How does a small helical protein grip a surface that is greasy in the middle and charged at the edges? On the tail tube GTA-gp10-like protein from Azospirillum, this site sets nonpolar helix faces beside acidic and basic side chains, so a binder has to cover hydrocarbon without cutting polar groups off from water or a partner. All structures and binding outcomes here come from computation, and none has been measured.

The target sequence is: MSNANPHRGEVALVLGGTSVALRPSYEAIVEWEERLGRGTTEILMRLGASAFRVAELAAIVGAAARAGGATMTDADAGRLIVADGQVEVIPVVAKLLKHALTGGKDPEPGEAGAAVTGESPSAA

The starting binder, a 63-residue minibinder, is: MSARMRRGLEKFVDMLRDLGPQFVAPFVEGYLRLVRRYAARSEEEYREFERELRERLREIEAQ

Structure prediction before any mutation:
């Protein structure tokens, strides 16, 4: 099984006693957006408002787990989420969705100012 | 509080640091309702969780 790699924006989630790497890859994002019928920003907002269904969590976790190397179906993910309870799952999924939205490429606020030649401010 | 609740608390605080301050209030209220309804076994266990979460939030806001 794959370990979560923070350089790829992966987050680890323990399901059924096993650590699963959740990867916010392009393929995973497309999959969960299609399954939920909403963009990732809207999904994150609904998650914070507790306006979601277990099947929606299962679709997100299933897609991200497969992208991270697991052989887990959405239904398997859902059953484990119910058995484990949502308390530990919600924060991990929120972090996953945030990583999907940021891509992990934003410059740091305190950039080194040793050499500034032709550089423009970040506009990303 | 239970080990599961403590692990949830730590992950939730970590997530709030990642999301940024504009998301804190909406997530806190929803999460507390979820904990009260599904995780805490007694009102006392819930109040212990809520107290600790709010203390952690003050630390985040104070920097």
């Amino acid at each position: 099984m794959s370990n979560a790699n923070p350089h790829r924006g992966e987050v680890a989630l323990v399901l059924g006693g096993t650590s699963v790497a959740l990867r916010p890859s392009y393929e995973a994002i497309v999959e969960w957006e299609e399954r939920l019928g909403r963009g990732t920003t809207e999904i994150l907002m609904r998650l914070g408002a507790s306006a979601f269904r277990v099947a929606e969590l299962a679709a997100i976790v299933g897609a991200a787990a497969r992208a991270g190397g697991a052989t887990m179906t959405d239904a398997d993910a859902g059953r484990l989420i119910v058995a484990d309870g949502q308390v530990e799952v919600i924060p991990v999924v929120a972090k996953l969705l945030k990583h999907a939205l940021t891509g992990g490429k934003d410059p740091e606020p305190g950039e080194a100012g040793a050499a500034v030649t032709g550089e423009s401010p970040s506009a990303a | 509080m239970s080990a599961r609740m403590r692990r949830g608390l730590e992950k939730f605080v970590d997530m709030l640091r990642d999301l940024g301050p504009q998301f804190v209030a909406p997530f806190v209220e929803g999460y507390l309702r979820l904990v009260r309804r599904y995780a805490a076994r007694s009102e006392e266990e819930y109040r212990e969780f809520e107290r600790e979460l709010r203390e952690r939030l003050r630390e985040i806001e104070a920097q």

The binder's first helix runs past the target's Glu88, Pro91, Lys95 and Lys98, while its second lies over the target's Leu44, Leu47, Gly48 and Val87. Each variant is built on, and compared with, the best design so far, called the incumbent.

What does K11P do in the binder's first helix? It is predicted to impair binding. Lys11 forms a salt bridge with the target's Glu88 and rests against Pro91. Proline has neither the charge nor the backbone NH that a helix needs, so it may distort this segment, although the variant yields no reliable pose to confirm that.

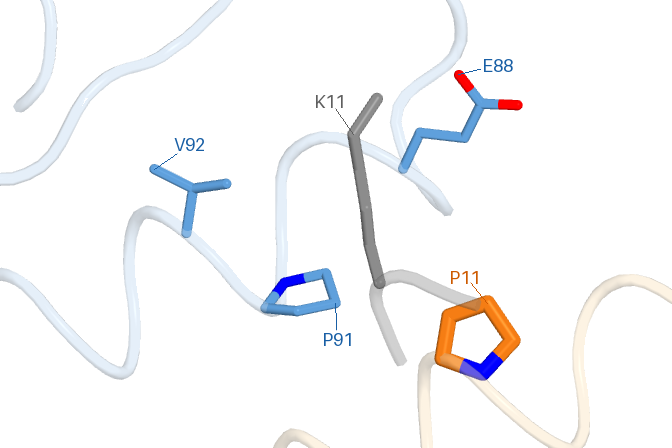
K11P is shown near the target's Glu88, Pro91 and Val92, with the old side chain in gray, the new one in orange and target residues in blue. Each close-up shows one of several predicted models, with close polar atoms joined by dashes; the text goes by what most predictions agree on, which may be fewer bonds.

How do R7E, F12L and F27L fare together? The three are predicted to impair binding, and the complex cannot be placed with confidence. Arg7 pairs with the target's Glu88, which a glutamate could repel. The leucines shrink the rings that cover the target's Pro91 (Phe12) and its Leu44, Leu47, Gly48 and Ala94 (Phe27). Any of these edits could be responsible.

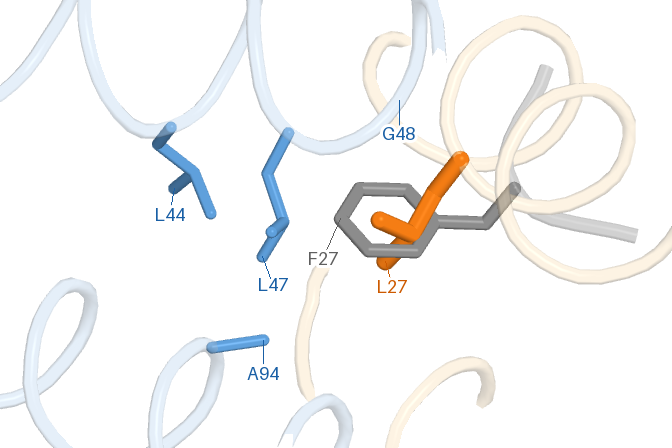
F27L is shown with the target's Leu44, Leu47, Gly48 and Ala94.

What about F27T alone, in the second helix? This too is predicted to impair binding, again without a trustworthy pose. Threonine is short, polar and a poor helix former, and it probably cannot cover the nonpolar patch that Phe27 spans from the target's Leu44 to Ala94.

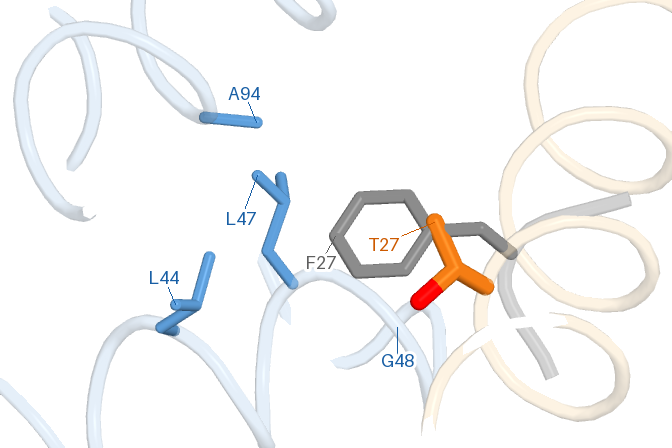
F27T is shown with the target's Leu44, Leu47, Gly48 and Ala94.

What follows from combining K11R, F12R and F23Y? The prediction is impaired binding, with the docking uncertain. Arg11 keeps the charge that faces the target's Glu88, and Phe23 has no lasting target contact to lose. Trading Phe12's ring for a charge beside the target's Pro91 is a plausible cost, but that edit is not isolated.

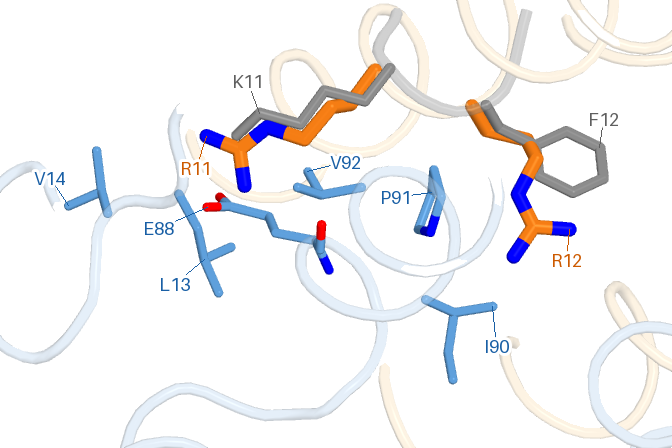
K11R and F12R, laid onto the earlier design's pose, are shown near the target's Glu88, Ile90, Pro91 and Val92.

How does the binder respond to D18A, L19I and Y31L? The set is predicted to impair binding and gives no dependable pose. Alanine cannot keep Asp18's salt bridge to the target's Lys95, and isoleucine reshapes the side chain lying against Lys98. Leucine lacks the hydroxyl with which Tyr31 can bond to the backbone of the target's Val87. These possible costs cannot be separated.

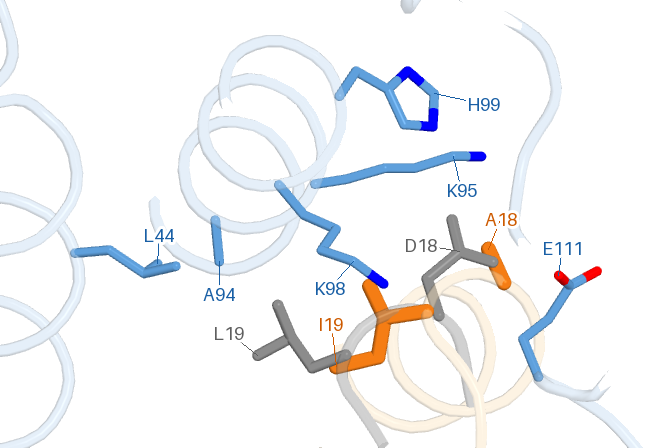
D18A and L19I are shown near the target's Ala94, Lys95, Lys98 and His99.

What does one extra methylene do in D18E? It is predicted to improve binding greatly. Glu18 retains the salt bridge to the target's Lys95 and the backbone hydrogen bond with Lys98, and adds a hydrogen bond to His99. Longer reach and glutamate's greater comfort in a helix may both help in this background, despite the like charge of the target's Asp106 nearby. This variant becomes the incumbent.

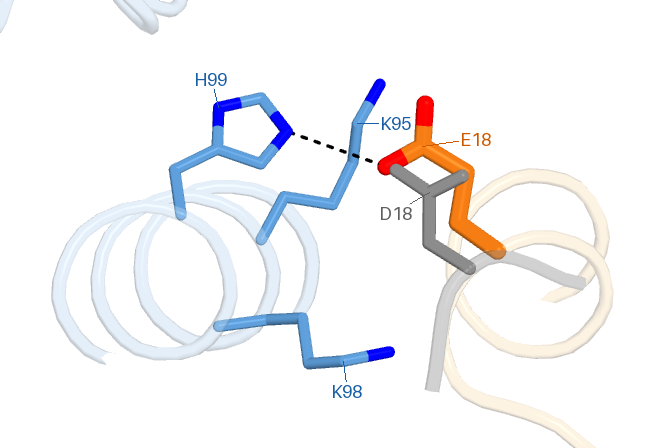
D18E is shown with the target's Lys95, Lys98 and His99.

Where do G8L, K11G and Q22E lead? Together they are predicted to improve binding, and all three are carried forward. Leu8 settles against the target's Val87 and Glu88, which glycine only grazes, while Glu22 makes no regular contact. The binder's Lys11 and Arg7 lose their salt bridges to Glu88, and its Arg4 gains one. The new packing may account for the gain, though no edit is tested alone. Since Lys11's bridge is dispensable here, the earlier proline result may owe more to backbone strain.

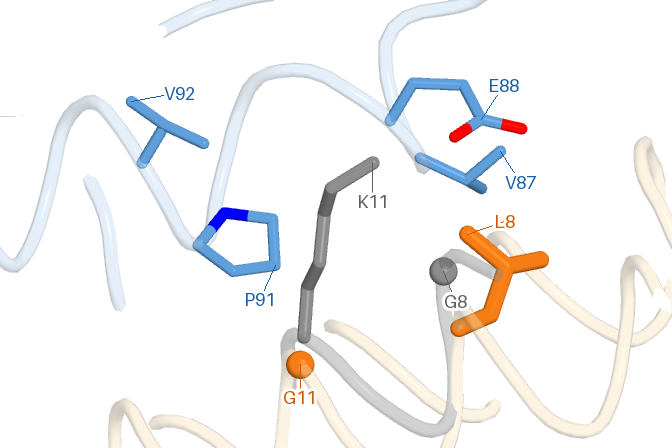
G8L and K11G are shown near the target's Val87, Glu88, Pro91 and Val92.

What happens with E29R and Y38E in the second helix? The pair is predicted to improve binding, and both join the incumbent. Unlike the tyrosine, Glu38 engages the target, lying against Val87 and hydrogen bonding to the backbone of Gln86 and Val87. A carboxylate suits exposed NH groups at the start of a helix. Position 29 stays clear of the target, and the binder's Arg7 regains its bridge to Glu88. The credit cannot be divided between the edits.

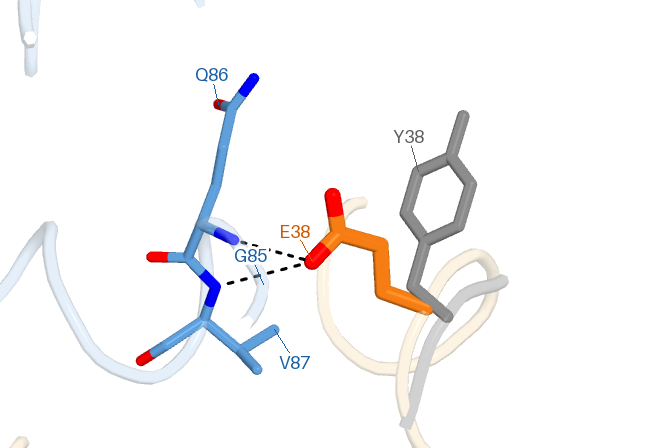
Y38E is shown with the target's Gly85, Gln86 and Val87.

What does P26L change in the same helix? It is predicted to improve binding and is kept. Pro26 merely brushes the target's Gly48, whereas Leu26 covers both Gly48 and Met45. Glycine leaves an open patch on a helix that a neighbor's nonpolar side chain can fill, which may explain the gain. The binder's Leu19 also picks up contact with the target's Lys95.

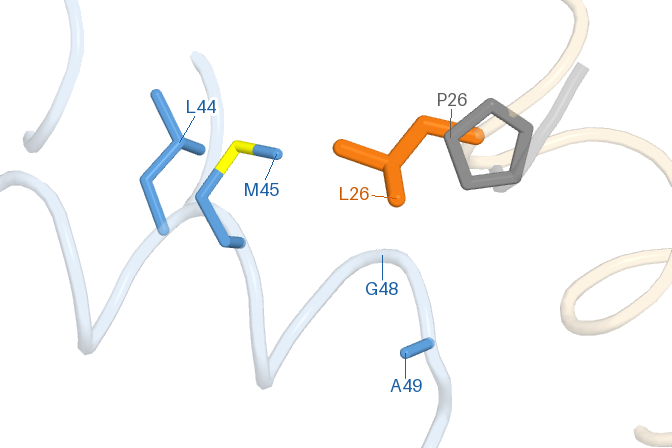
P26L is shown with the target's Leu44, Met45, Gly48 and Ala49.

How does an aromatic ring fare in L19F? It is predicted to impair binding severely. Leu19 nestles against the target's Ala94, Lys95 and Lys98, with a backbone hydrogen bond to Lys98. Phe19 reaches the target's Leu44 but gives up that bond and the Lys95 contact. Although the binder's Phe23 now meets Met45, the rigid ring seems to fit less well than leucine.

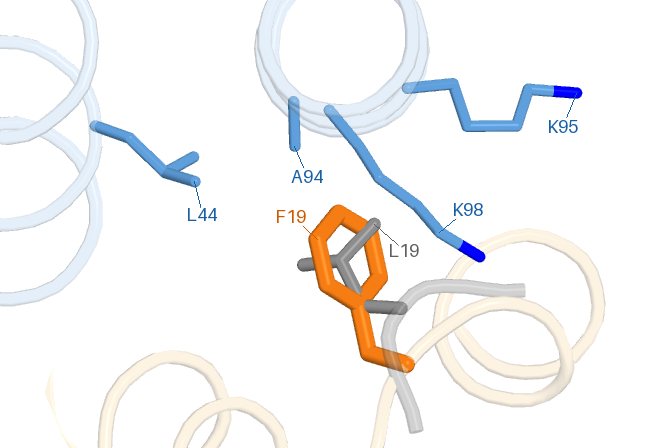
L19F is shown with the target's Leu44, Ala94, Lys95 and Lys98.

What comes of L8F, L26N and V35L? This combination is predicted to impair binding. Phe8 keeps leucine's partners, and position 35 still only skims the target's Val87. Asn26 replaces nonpolar contact with the target's Met45 by a hydrogen bond to its backbone, perhaps a poor trade for an amide that must shed water. The binder's Arg4 also loses its bonds to the target's Asp84 and Glu88, so the cause is uncertain.

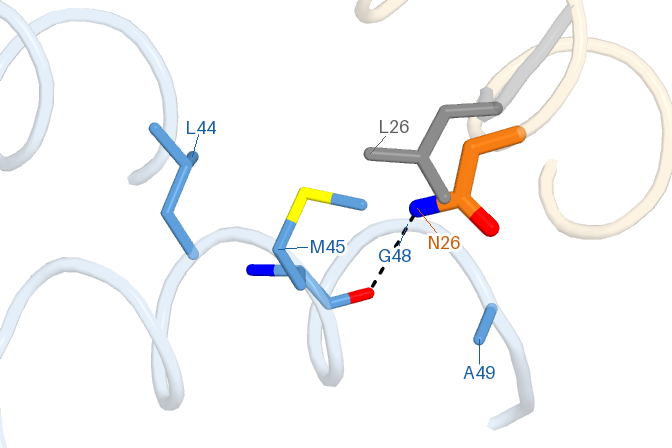
L26N is shown with the target's Leu44, Met45, Gly48 and Ala49.

What is the effect of L19R? A large impairment of binding is predicted, and no convincing pose emerges. Arginine would bring a positive charge to where leucine lies against the target's Lys95 and Lys98. Together with the phenylalanine result, this suggests a need for a compact, uncharged side chain.

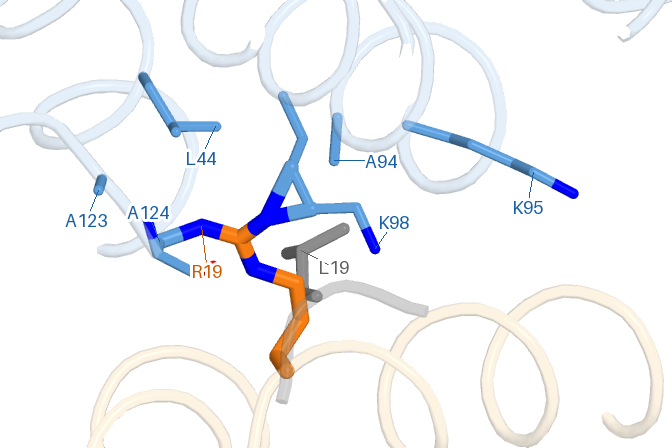
L19R is shown near the target's Leu44, Ala94, Lys95 and Lys98.

How do L8D, E18A and F23Y play out? They are predicted to impair binding sharply, leaving the pose unresolved. Asp8 would put an acid beside the target's Glu88, and Ala18 cannot hydrogen bond to His99 as glutamate does. Tyr23 adds a hydroxyl to a ring that now touches the target's Leu44. Each is a possible liability.

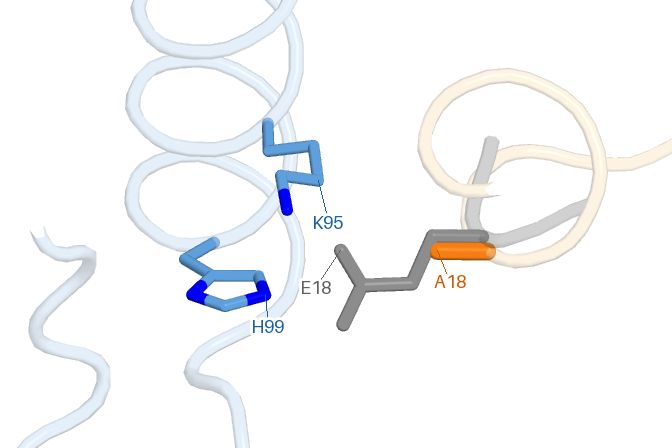
E18A, laid onto the earlier design's pose, is shown with the target's Lys95 and His99.

What if E18D is paired with E38R? Predicted binding is about unchanged, and the incumbent stays. In this background Asp18 also reaches the target's His99, so glutamate's length is not always needed. Arg38 loses the backbone bonds to the target's Gln86 and Val87, while the binder's Ala39 moves against Val87. The contacts do not fully explain the tie.

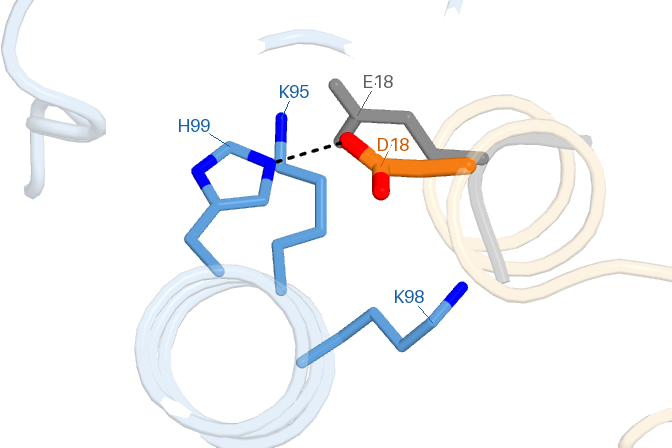
E18D is shown with the target's Lys95, Lys98 and His99.

What does Y31K do in the middle of the second helix? It is predicted to impair binding heavily. Tyr31 lies across the target's Val87, Ile90 and Pro91 and hydrogen bonds to Val87's backbone. Of these, Lys31 keeps only Ile90, turning toward Gly48 and bonding to Ser50 and the backbone of Leu47. The new polar contacts apparently cannot replace a ring that both covers hydrocarbon and positions a hydroxyl.

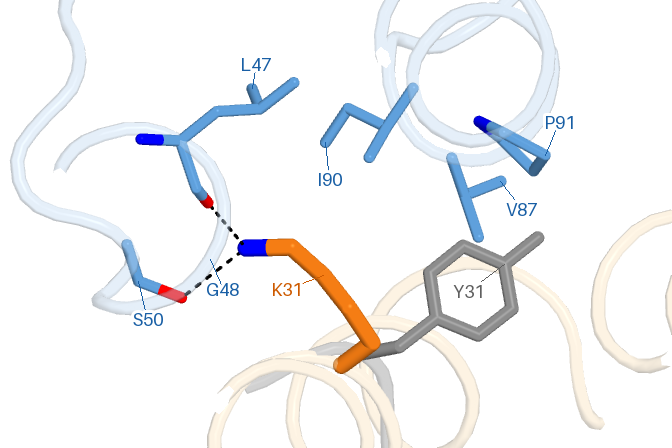
Y31K is shown with the target's Leu47, Ser50, Val87, Ile90 and Pro91.

How does the flexible side chain of F27M fare? Here a large impairment of binding is predicted. Met27 touches the target's Gly48 but lets go of Leu44, Leu47 and Ala94. With the threonine result, this suggests that the patch needs a broad ring, and that being nonpolar is not enough.

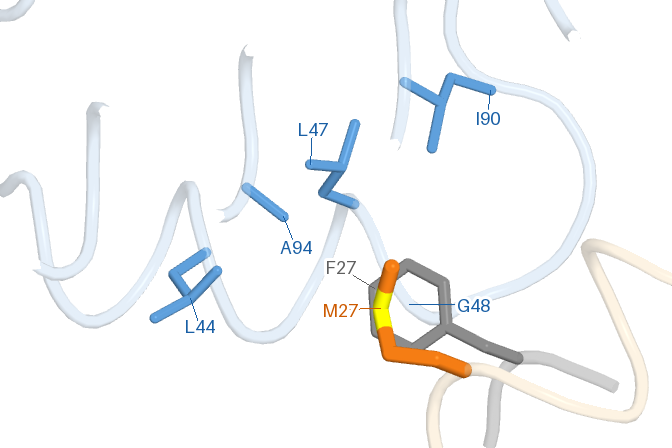
F27M is shown with the target's Leu44, Leu47, Gly48 and Ala94.

What results from A25R, E38Y and L57A? They leave predicted binding much the same and are not adopted. Positions 25 and 57 stay off the target, and Tyr38 gives up all of glutamate's contacts with the target's Gly85, Gln86 and Val87. New contacts, from the binder's Phe23 to Met45 and its Gly30 to Ser50, may compensate. Still, this second tie without Glu38 casts doubt on how much its hydrogen bonds contribute.

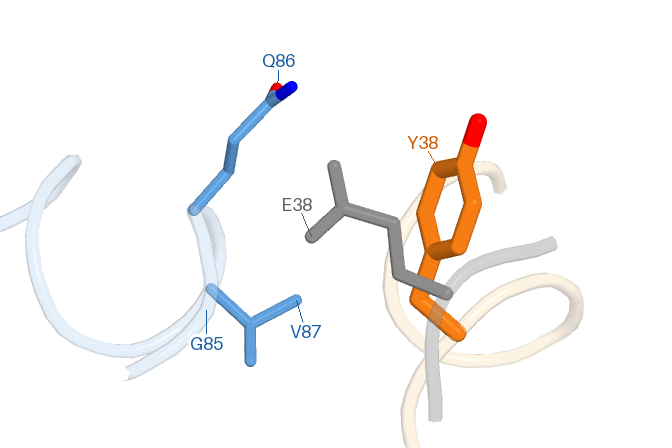
E38Y is shown with the target's Gly85, Gln86 and Val87.

The best design overall carries G8L, K11G, D18E, Q22E, P26L, E29R and Y38E. It is predicted to bind far better than the start, with a confidently modelled interface.

Its sequence is: MSARMRRLLEGFVDMLRELGPEFVALFVRGYLRLVRREAARSEEEYREFERELRERLREIEAQ

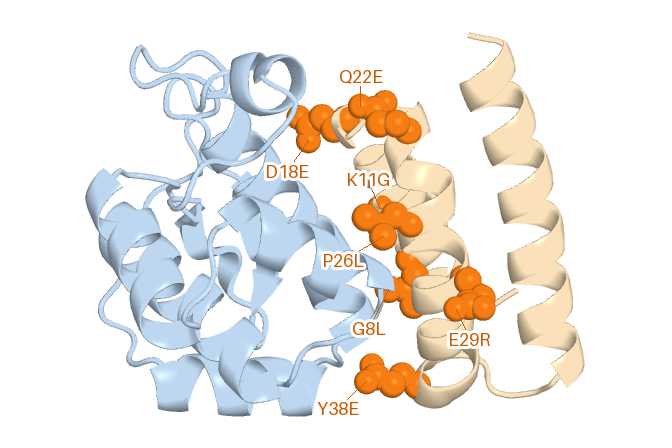
The whole final complex is shown with the target in pale blue, the binder in pale orange and side chains that differ from the start as orange spheres.

So what does this target want from a binder? The predictions favor a closely fitted nonpolar center. Phe27 covers the target's Leu44, Leu47, Gly48 and Ala94, Tyr31 covers Ile90 and Pro91 while bonding to Val87's backbone, and Leu19 fits against Ala94 and the stems of Lys95 and Lys98. Leucine at binder position 26 extends this cover to the target's Met45, and leucine at 8 probably helps over Val87.

At the edges, the predictions favor an acid at binder position 18, facing the target's Lys95 and His99, with glutamate the better supported choice. The binder's Arg4 and Arg7 pair with the target's Glu88 and its Asp14 with Lys95, though none is tested alone, and position 38 appears tolerant. The edits to avoid are proline at 11, a ring or positive charge at 19, and loss of the aromatic side chain at 27 or 31.